The target was a tetratricopeptide repeat protein from Enterobacterales.

Target sequence: MLYKNGLLKDARCDKIMDLLNSSAQKDFELAYLNIGNLYSTGECVNRDMHEAVIWWEKASIKNNGQAEFNLAGAYMRGDGVFPDSGMADIYLKKSCSHGYAGACDLLKNNIHY

Starting antibody Fv, with the heavy and light chains each numbered sequentially: VH: QVQLVQSGSELKKPGASVRISCKASGYTFTDHAINWVRQAPGQGLEWMGWIVDDAGRSTYAQAFTGRFVFSLDTSVNTAYLQINSLEAGDTAVYYCARVDPGLSIGLAYWGQGTLVTVSS VL: QSALTQPPSASGSPGQSVTISCTGTSSDIGRPHSVSWYQQHPGSAPKLIIYEVNKRPSGVPDRFSGSKSGNTASLTVSGLQAEDEADYYCSSYAGSNRLVFGGGTKLTVL

Structure prediction before any mutation:
Amino acid sequence: MLYKNGLLKDARCDKIMDLLNSSAQKDFELAYLNIGNLYSTGECVNRDMHEAVIWWEKASIKNNGQAEFNLAGAYMRGDGVFPDSGMADIYLKKSCSHGYAGACDLLKNNIHY
Amino acid sequence: QVQLVQSGSELKKPGASVRISCKASGYTFTDHAINWVRQAPGQGLEWMGWIVDDAGRSTYAQAFTGRFVFSLDTSVNTAYLQINSLEAGDTAVYYCARVDPGLSIGLAYWGQGTLVTVSS
Amino acid sequence: QSALTQPPSASGSPGQSVTISCTGTSSDIGRPHSVSWYQQHPGSAPKLIIYEVNKRPSGVPDRFSGSKSGNTASLTVSGLQAEDEADYYCSSYAGSNRLVFGGGTKLTVL
């Protein structure tokens, strides 16, 4: 469930959050991705990269290559998680195998962490 | 199995330095950050910070930004905590610890602890 | 001064339940899934018993449970046993890859 933590109330944000929370309750993978994205940017919620990682992991269970690319970056930087190049590599490979071409391009160019 | 094995206890005088080691096994050492945690006698746990093999990138808790230095030697899979200009208040057990990514940011693996005693 | 406040002690009789609280500022403990709990017996390293507020690592009995409301997290130990006598620490992810700990609670089984 998306959380407001003292943020300014906004009718647009209320609609976005209601839609995403409803879609997430129906287990839609794009809802998980987009909730994670909101936490990563701080749009409509306080920025919280640990929460973003949790929601992107839900999307990764549904084989979402974009979420897996985002997770690889989080583990590389240690943003919301402690740095972990092993996990970053795992998610980058998953991202490519799940159709995210940007991840495949990085792997083809032998990008090392 | 992931193991963190720390060096033995130390008895030091004020003003000396000490270096505590934490030897890792059972995983790819360079993949994961090592956290350091202090526990003074009869006191609680204090998070000191972490270090990762990325040009020695590290974070120190505010209380530990002076005399405390984290380092790594990847050739022997060992993390070090050096404490300079020891004071009596540095008497404590020092732990190295590591997360398991599957358990989020919880510190799942701990060394056995190293007692440092600072006495005149 | 610890960033998170815990009662210094708690007690209960065998078979009863005990709840240990952990409170801090919104920046230290306000994130929804930030809290872990550790058990420490005398002479031993801490052991992770709860992560992400209410999840248990493999091997931790389900009589250990966690919850959180706002800036207060709680650890509940039900069906108290003699081996539960230990120190208990909460911890929270406080952002920017920093952790904070509570001051600890000594749990006595009467």
């Amino acid at each position: 469930m998306l959380y407001k933590n003292g943020l300014l109330k906004d009718a647009r944000c209320d609609k976005i959050m209601d839609l995403l929370n409803s879609s997430a309750q129906k287990d839609f993978e794009l809802a998980y991705l987009n909730i994670g994205n909101l936490y990563s940017t701080g749009e409509c919620v306080n920025r919280d990269m640990h929460e973003a990682v949790i929601w992107w992991e839900k999307a990764s269970i549904k084989n979402n290559g974009q979420a897996e690319f985002n997770l690889a970056g989080a583990y590389m930087r240690g943003d919301g998680v402690f740095p972990d190049s092993g996990m970053a590599d795992i998610y980058l490979k998953k991202s490519c195998s799940h159709g995210y071409a940007g991840a495949c391009d990085l792997l083809k160019n032998n990008i090392h962490y | 199995q992931v193991q963190l094995v720390q060096s033995g206890s130390e008895l030091k005088k004020p003003g000396a330095s000490v270096r505590i080691s934490c030897k890792a096994s059972g995983y790819t050492f360079t993949d994961h950050a090592i956290n350091w945690v202090r526990q003074a006698p009869g006191q609680g746990l204090e998070w000191m910070g972490w270090i990762v093999d990325d040009a020695g990138r590290s974070t120190y808790a505010q209380a530990f930004t002076g005399r405390f230095v984290f380092s790594l030697d990847t050739s022997v899979n060992t993390a070090y905590l050096q404490i300079n200009s020891l004071e009596a208040g540095d008497t404590a057990v020092y732990y190295c610890a590591r997360v398991d990514p599957g358990l989020s940011i919880g510190l799942a693996y701990w060394g056995q602890g190293t007692l440092v005693t600072v006495s005149s | 001064q610890s960033a998170l406040t815990q009662p210094p002690s708690a007690s209960g009789s065998p078979g009863q339940s005990v709840t240990i609280s952990c409170t801090g500022t919104s920046s230290d403990i306000g994130r929804p899934h930030s809290v872990s709990w550790y058990q420490q017996h005398p002479g031993s390293a801490p052991k992770l018993i709860i992560y992400e507020v209410n999840k248990r690592p493999s091997g931790v009995p389900d009589r250990f449970s966690g919850s959180k409301s706002g800036n207060t997290a709680s650890l509940t130990v039900s069906g108290l046993q003699a081996e539960d006598e230990a120190d208990y620490y909460c911890s929270s992810y406080a952002g920017s890859n920093r952790l904070v700990f509570g001051g600890g609670t000594k749990l006595t089984v009467l």

All structures and changes in binding described here were predicted by computer, not measured in the lab.

Given light R31L, the variant was expected to bind far more weakly than the starting design. Light R31 had rested against target D48, and with leucine there the antibody could not be placed reliably. A hydrophobic side chain was probably a poor neighbour for the carboxylate.

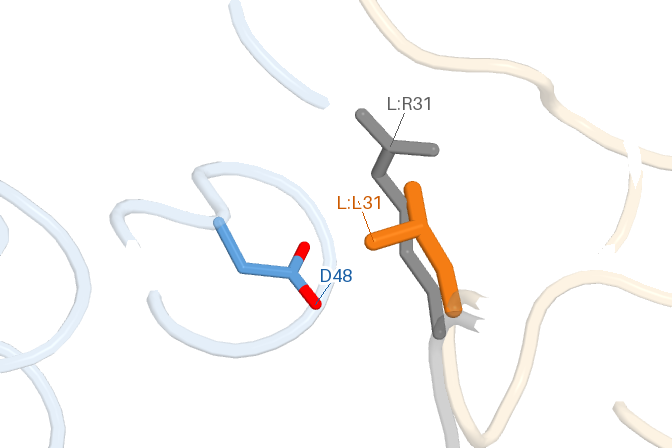
Light R31L beside target D48, with the old side chain in gray, the new one in orange and the target in blue. In every panel, a dashed line is a polar contact in that particular model; the discussion ignores those that don't recur across predictions.

The light L99W variant was predicted to be a stronger binder than the starting design. Leucine had touched only target F82, whereas tryptophan reached V81 too, suggesting that its broad ring covered this hydrophobic loop better. Heavy A33 also came against target P83, and heavy L107 against F82. Heavy R57 lost its contact with P83, and hydrogen bonds from heavy R57 and light N97 to the target backbone disappeared. This variant became the running best.

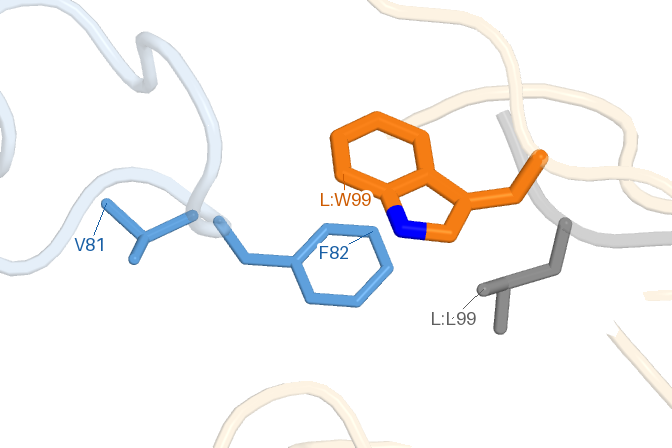
Light L99W with target V81 and F82.

Under light Y93F, predicted affinity fell far below that of the running best. Both rings lay against target H50 and G80, so the contacts did not explain the drop. The tyrosine hydroxyl may have suited the polar surroundings.

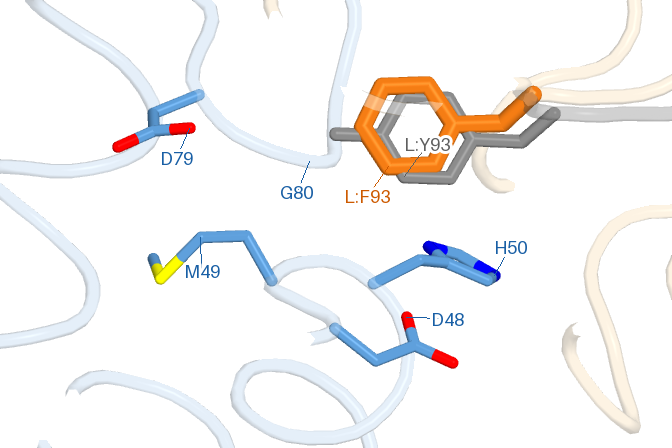
Light Y93F among target D48, H50 and G80.

Computed binding strength for light R31V seemed far lower than for the running best, in which the arginine formed a salt bridge with target D48. Valine offered neither a charge nor a side-chain hydrogen bond, and like leucine it gave no dependable model of the complex.

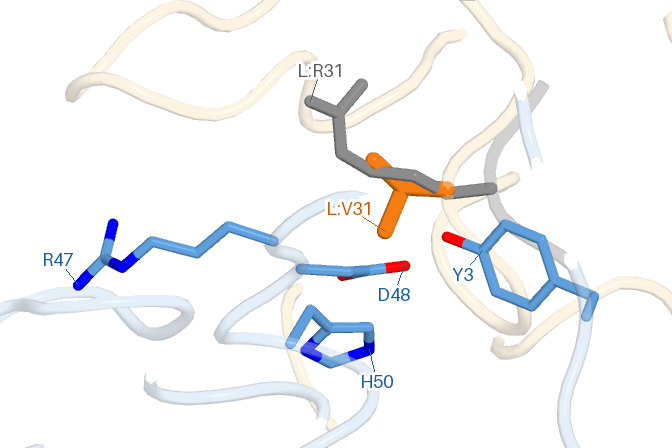
Light R31V, overlaid on the earlier design's pose, with target Y3, R47, D48 and H50.

Given heavy V52G + heavy I105G, the variant was expected to fall far short of the running best. Heavy V52 had lain against target P83, and heavy I105 against H50, V81 and F82. The glycine at 52 only grazed target S85, the one at 105 only brushed Y75, V81 and F82, and heavy R57 lost a hydrogen bond to the target M76 backbone. Lost hydrophobic packing was the likely cause, although the two substitutions' effects could not be separated.

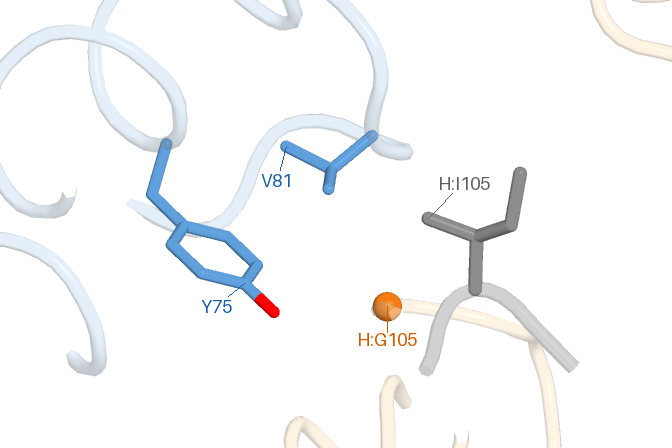
Heavy I105G near target Y75 and V81, with the old binder overlaid on the new pose.

The light H33K variant was modelled as a much weaker binder than the running best. Histidine had hydrogen-bonded to target E51 and, through its backbone, to target H50, while also touching I54. Lysine kept only the I54 contact, despite a charge that might have suited E51. Light R31 and P32 picked up contacts with target H50, and light E52 left I54. The shape and hydrogen-bond geometry of histidine apparently mattered more than positive charge.

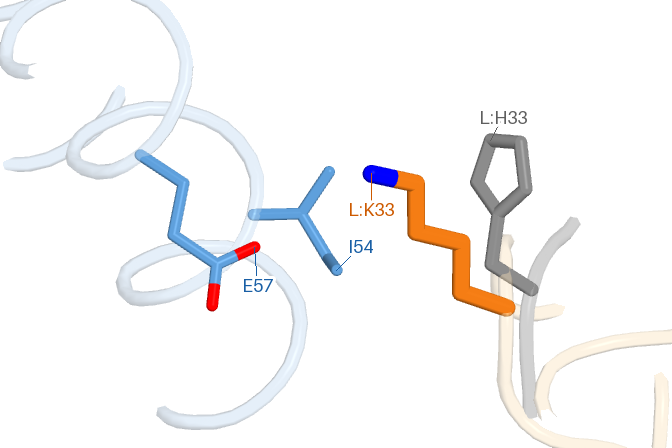
Light H33K near target I54 and E57, with the old binder overlaid on the new pose.

Under heavy S104A + light G30L, predicted affinity went down sharply from the running best. Heavy S104 had hydrogen-bonded to target H50, while alanine instead touched V81 and made a backbone hydrogen bond with F82. Light position 30 had no consistent target contact before or after. Either the lost serine bond or strain from replacing a loop glycine could have been responsible.

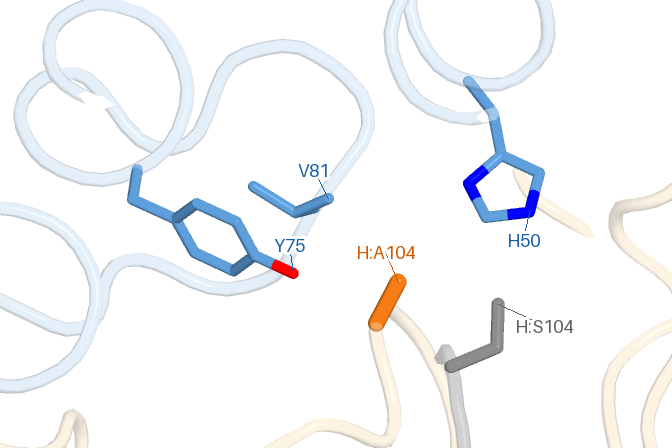
Heavy S104A with target H50, Y75 and V81.

Modelled binding strength for heavy V52G + light N54S was far lower than for the running best, and no reliable binding arrangement emerged. Heavy V52 had contacted target P83, whereas light N54 had made no lasting contact. That made the loss of valine the likelier cause, though it was not tested alone.

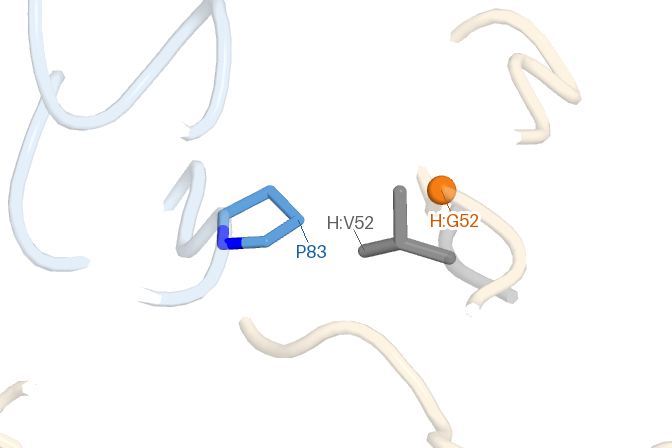
Heavy V52G beside target P83.

Given light Y93Q, the variant was expected to bind far less well than the running best. The ring that had covered target H50 and G80 was gone, and the complex could not be modelled with confidence. Together with the phenylalanine result, this suggested that the site favored both an aromatic ring and a hydroxyl.

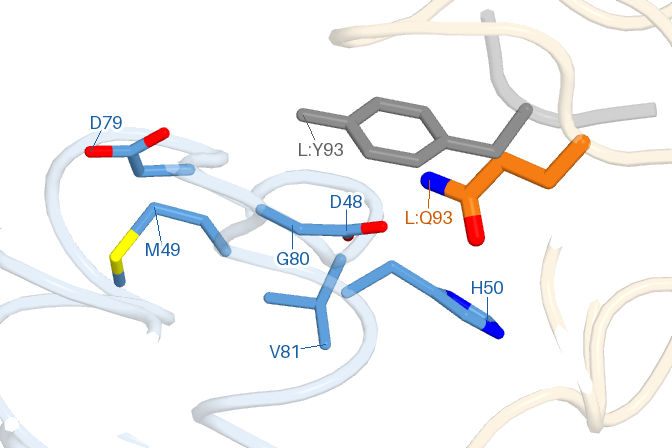
Light Y93Q among target D48, H50, G80 and V81.

The heavy D31N + light R31S variant was predicted to be a stronger binder than the running best. Heavy N31 kept the backbone hydrogen bond with target S85 and added a further hydrogen bond to that residue, giving up contact with G86. Light S31 replaced the salt bridge to target D48 with a hydrogen bond. Elsewhere, light S34 came against target H50 and light E52 left I54. Set beside leucine and valine, serine suggested that D48 needed a polar partner but not necessarily a charged one. Neither substitution could be credited alone, and both joined light L99W in the new running best.

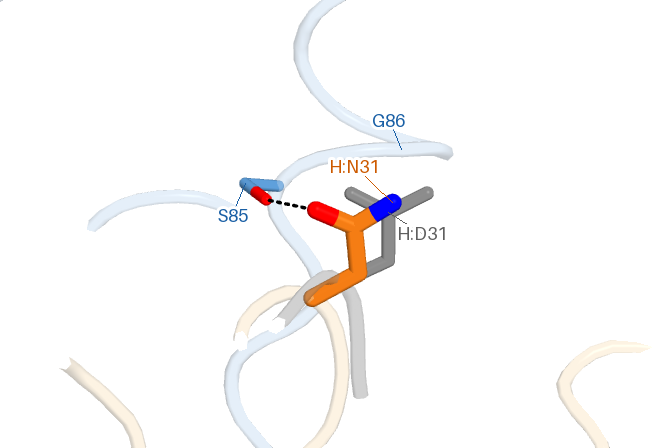
Heavy D31N with target S85 and G86.

Under heavy H32Y, computed affinity went down relative to the new running best. Tyrosine rested against target D84 but lacked the hydrogen bond that histidine had made to it. Heavy CDR3 contacts also changed: S104 gained target Y75, V81 and F82, while P101 lost target M87 and I105 lost V81 and F82. The larger ring may have disturbed this neighbouring loop.

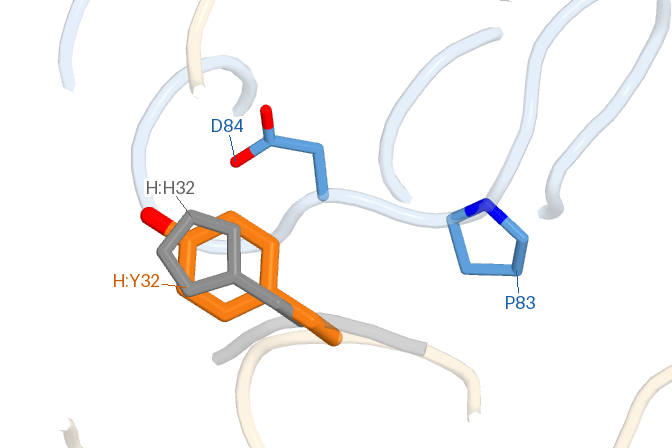
Heavy H32Y with target P83 and D84.

Predicted binding strength for heavy H32K + light N97H seemed far lower than for the running best. Heavy H32 had hydrogen-bonded to target D84, and light N97 had only skimmed G78 and D79. The variant's position on the target was uncertain, so neither substitution could be singled out, but disruption of the D84 bond would fit the tyrosine result.

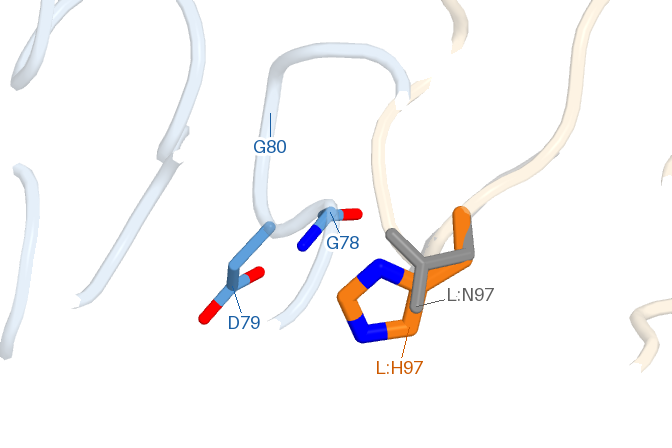
Light N97H, overlaid on the earlier design's pose, with target G78, D79 and G80.

Given heavy V52G + heavy I105G, now on the updated running best, the variant was again expected to bind far more weakly. Heavy position 52 lost its hold on target P83, and position 105 retained only a faint contact with target H50. The antibody shifted, and light E52 lost its hydrogen bond to H50 while light W99 parted from V81. One or both branched side chains probably helped to seat the antibody.

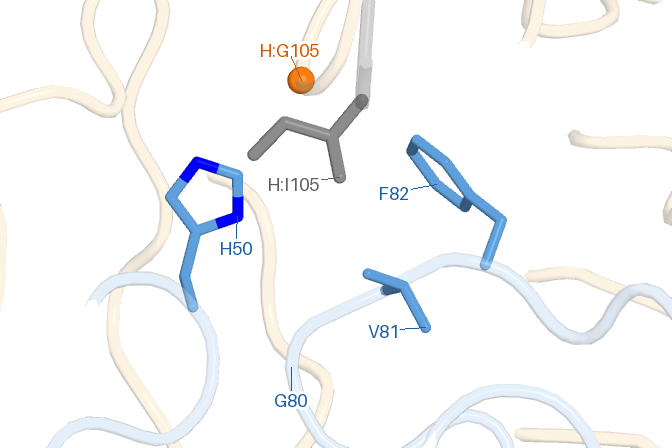
Heavy I105G with target H50, G80, V81 and F82.

The heavy P101H + light Y93F variant was computed to be a much weaker binder than the running best. Heavy position 101 still met target M87, and light position 93 still met H50 and G80. Heavy N31 and S104 gained contacts, while light E52 lost its hydrogen bond to target H50. These changes did not clearly explain the drop, but light Y93F alone had already been very costly, so the effect of replacing the proline remained unknown.

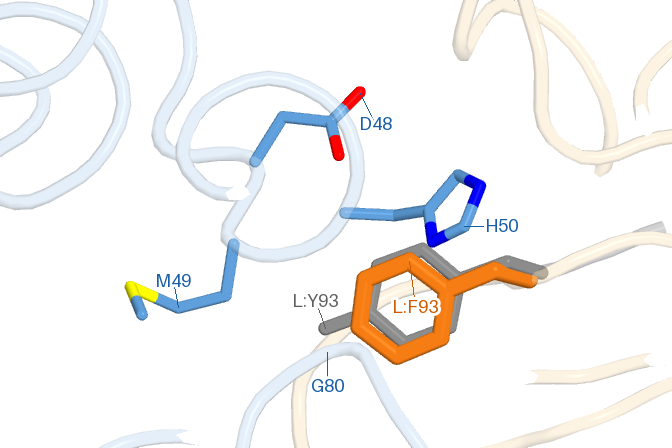
Light Y93F with target D48, M49, H50 and G80.

The best design overall carried heavy D31N + light R31S + light L99W. It was predicted to bind far better than the starting design, with moderate confidence in the modelled interface.

Final sequence: VH: QVQLVQSGSELKKPGASVRISCKASGYTFTNHAINWVRQAPGQGLEWMGWIVDDAGRSTYAQAFTGRFVFSLDTSVNTAYLQINSLEAGDTAVYYCARVDPGLSIGLAYWGQGTLVTVSS VL: QSALTQPPSASGSPGQSVTISCTGTSSDIGSPHSVSWYQQHPGSAPKLIIYEVNKRPSGVPDRFSGSKSGNTASLTVSGLQAEDEADYYCSSYAGSNRWVFGGGTKLTVL

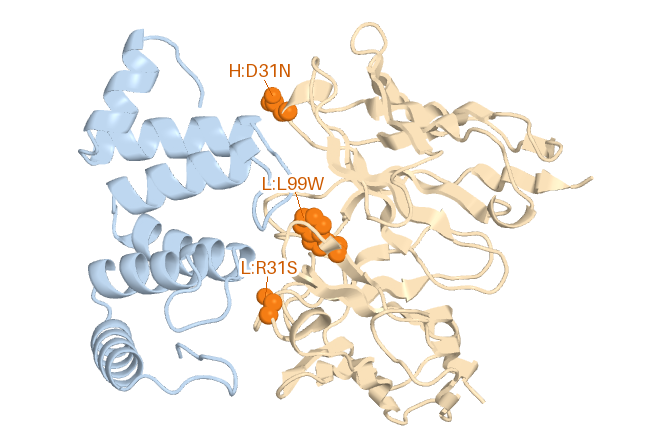
The final complex, with the target in pale blue, the binder in pale orange and the heavy D31N, light R31S and light L99W side chains as orange spheres.

The predictions favored a binder that enclosed target V81, F82 and P83 in aromatic and branched hydrophobic side chains: tryptophan at light 99, together with heavy W50, V52, I105 and L107. Beside this patch they favored tyrosine at light 93, against target H50 and G80. Around it they favored compact hydrogen-bonding residues, with heavy N31 facing target S85, heavy H32 facing D84, light H33 facing E51, and a polar residue such as serine at light 31 facing D48.

They disfavored leucine or valine at light 31, lysine at light 33, tyrosine at heavy 32, and loss of the ring or hydroxyl at light 93. Glycine at heavy 52 or 105 also looked best avoided, although that evidence came only from paired substitutions.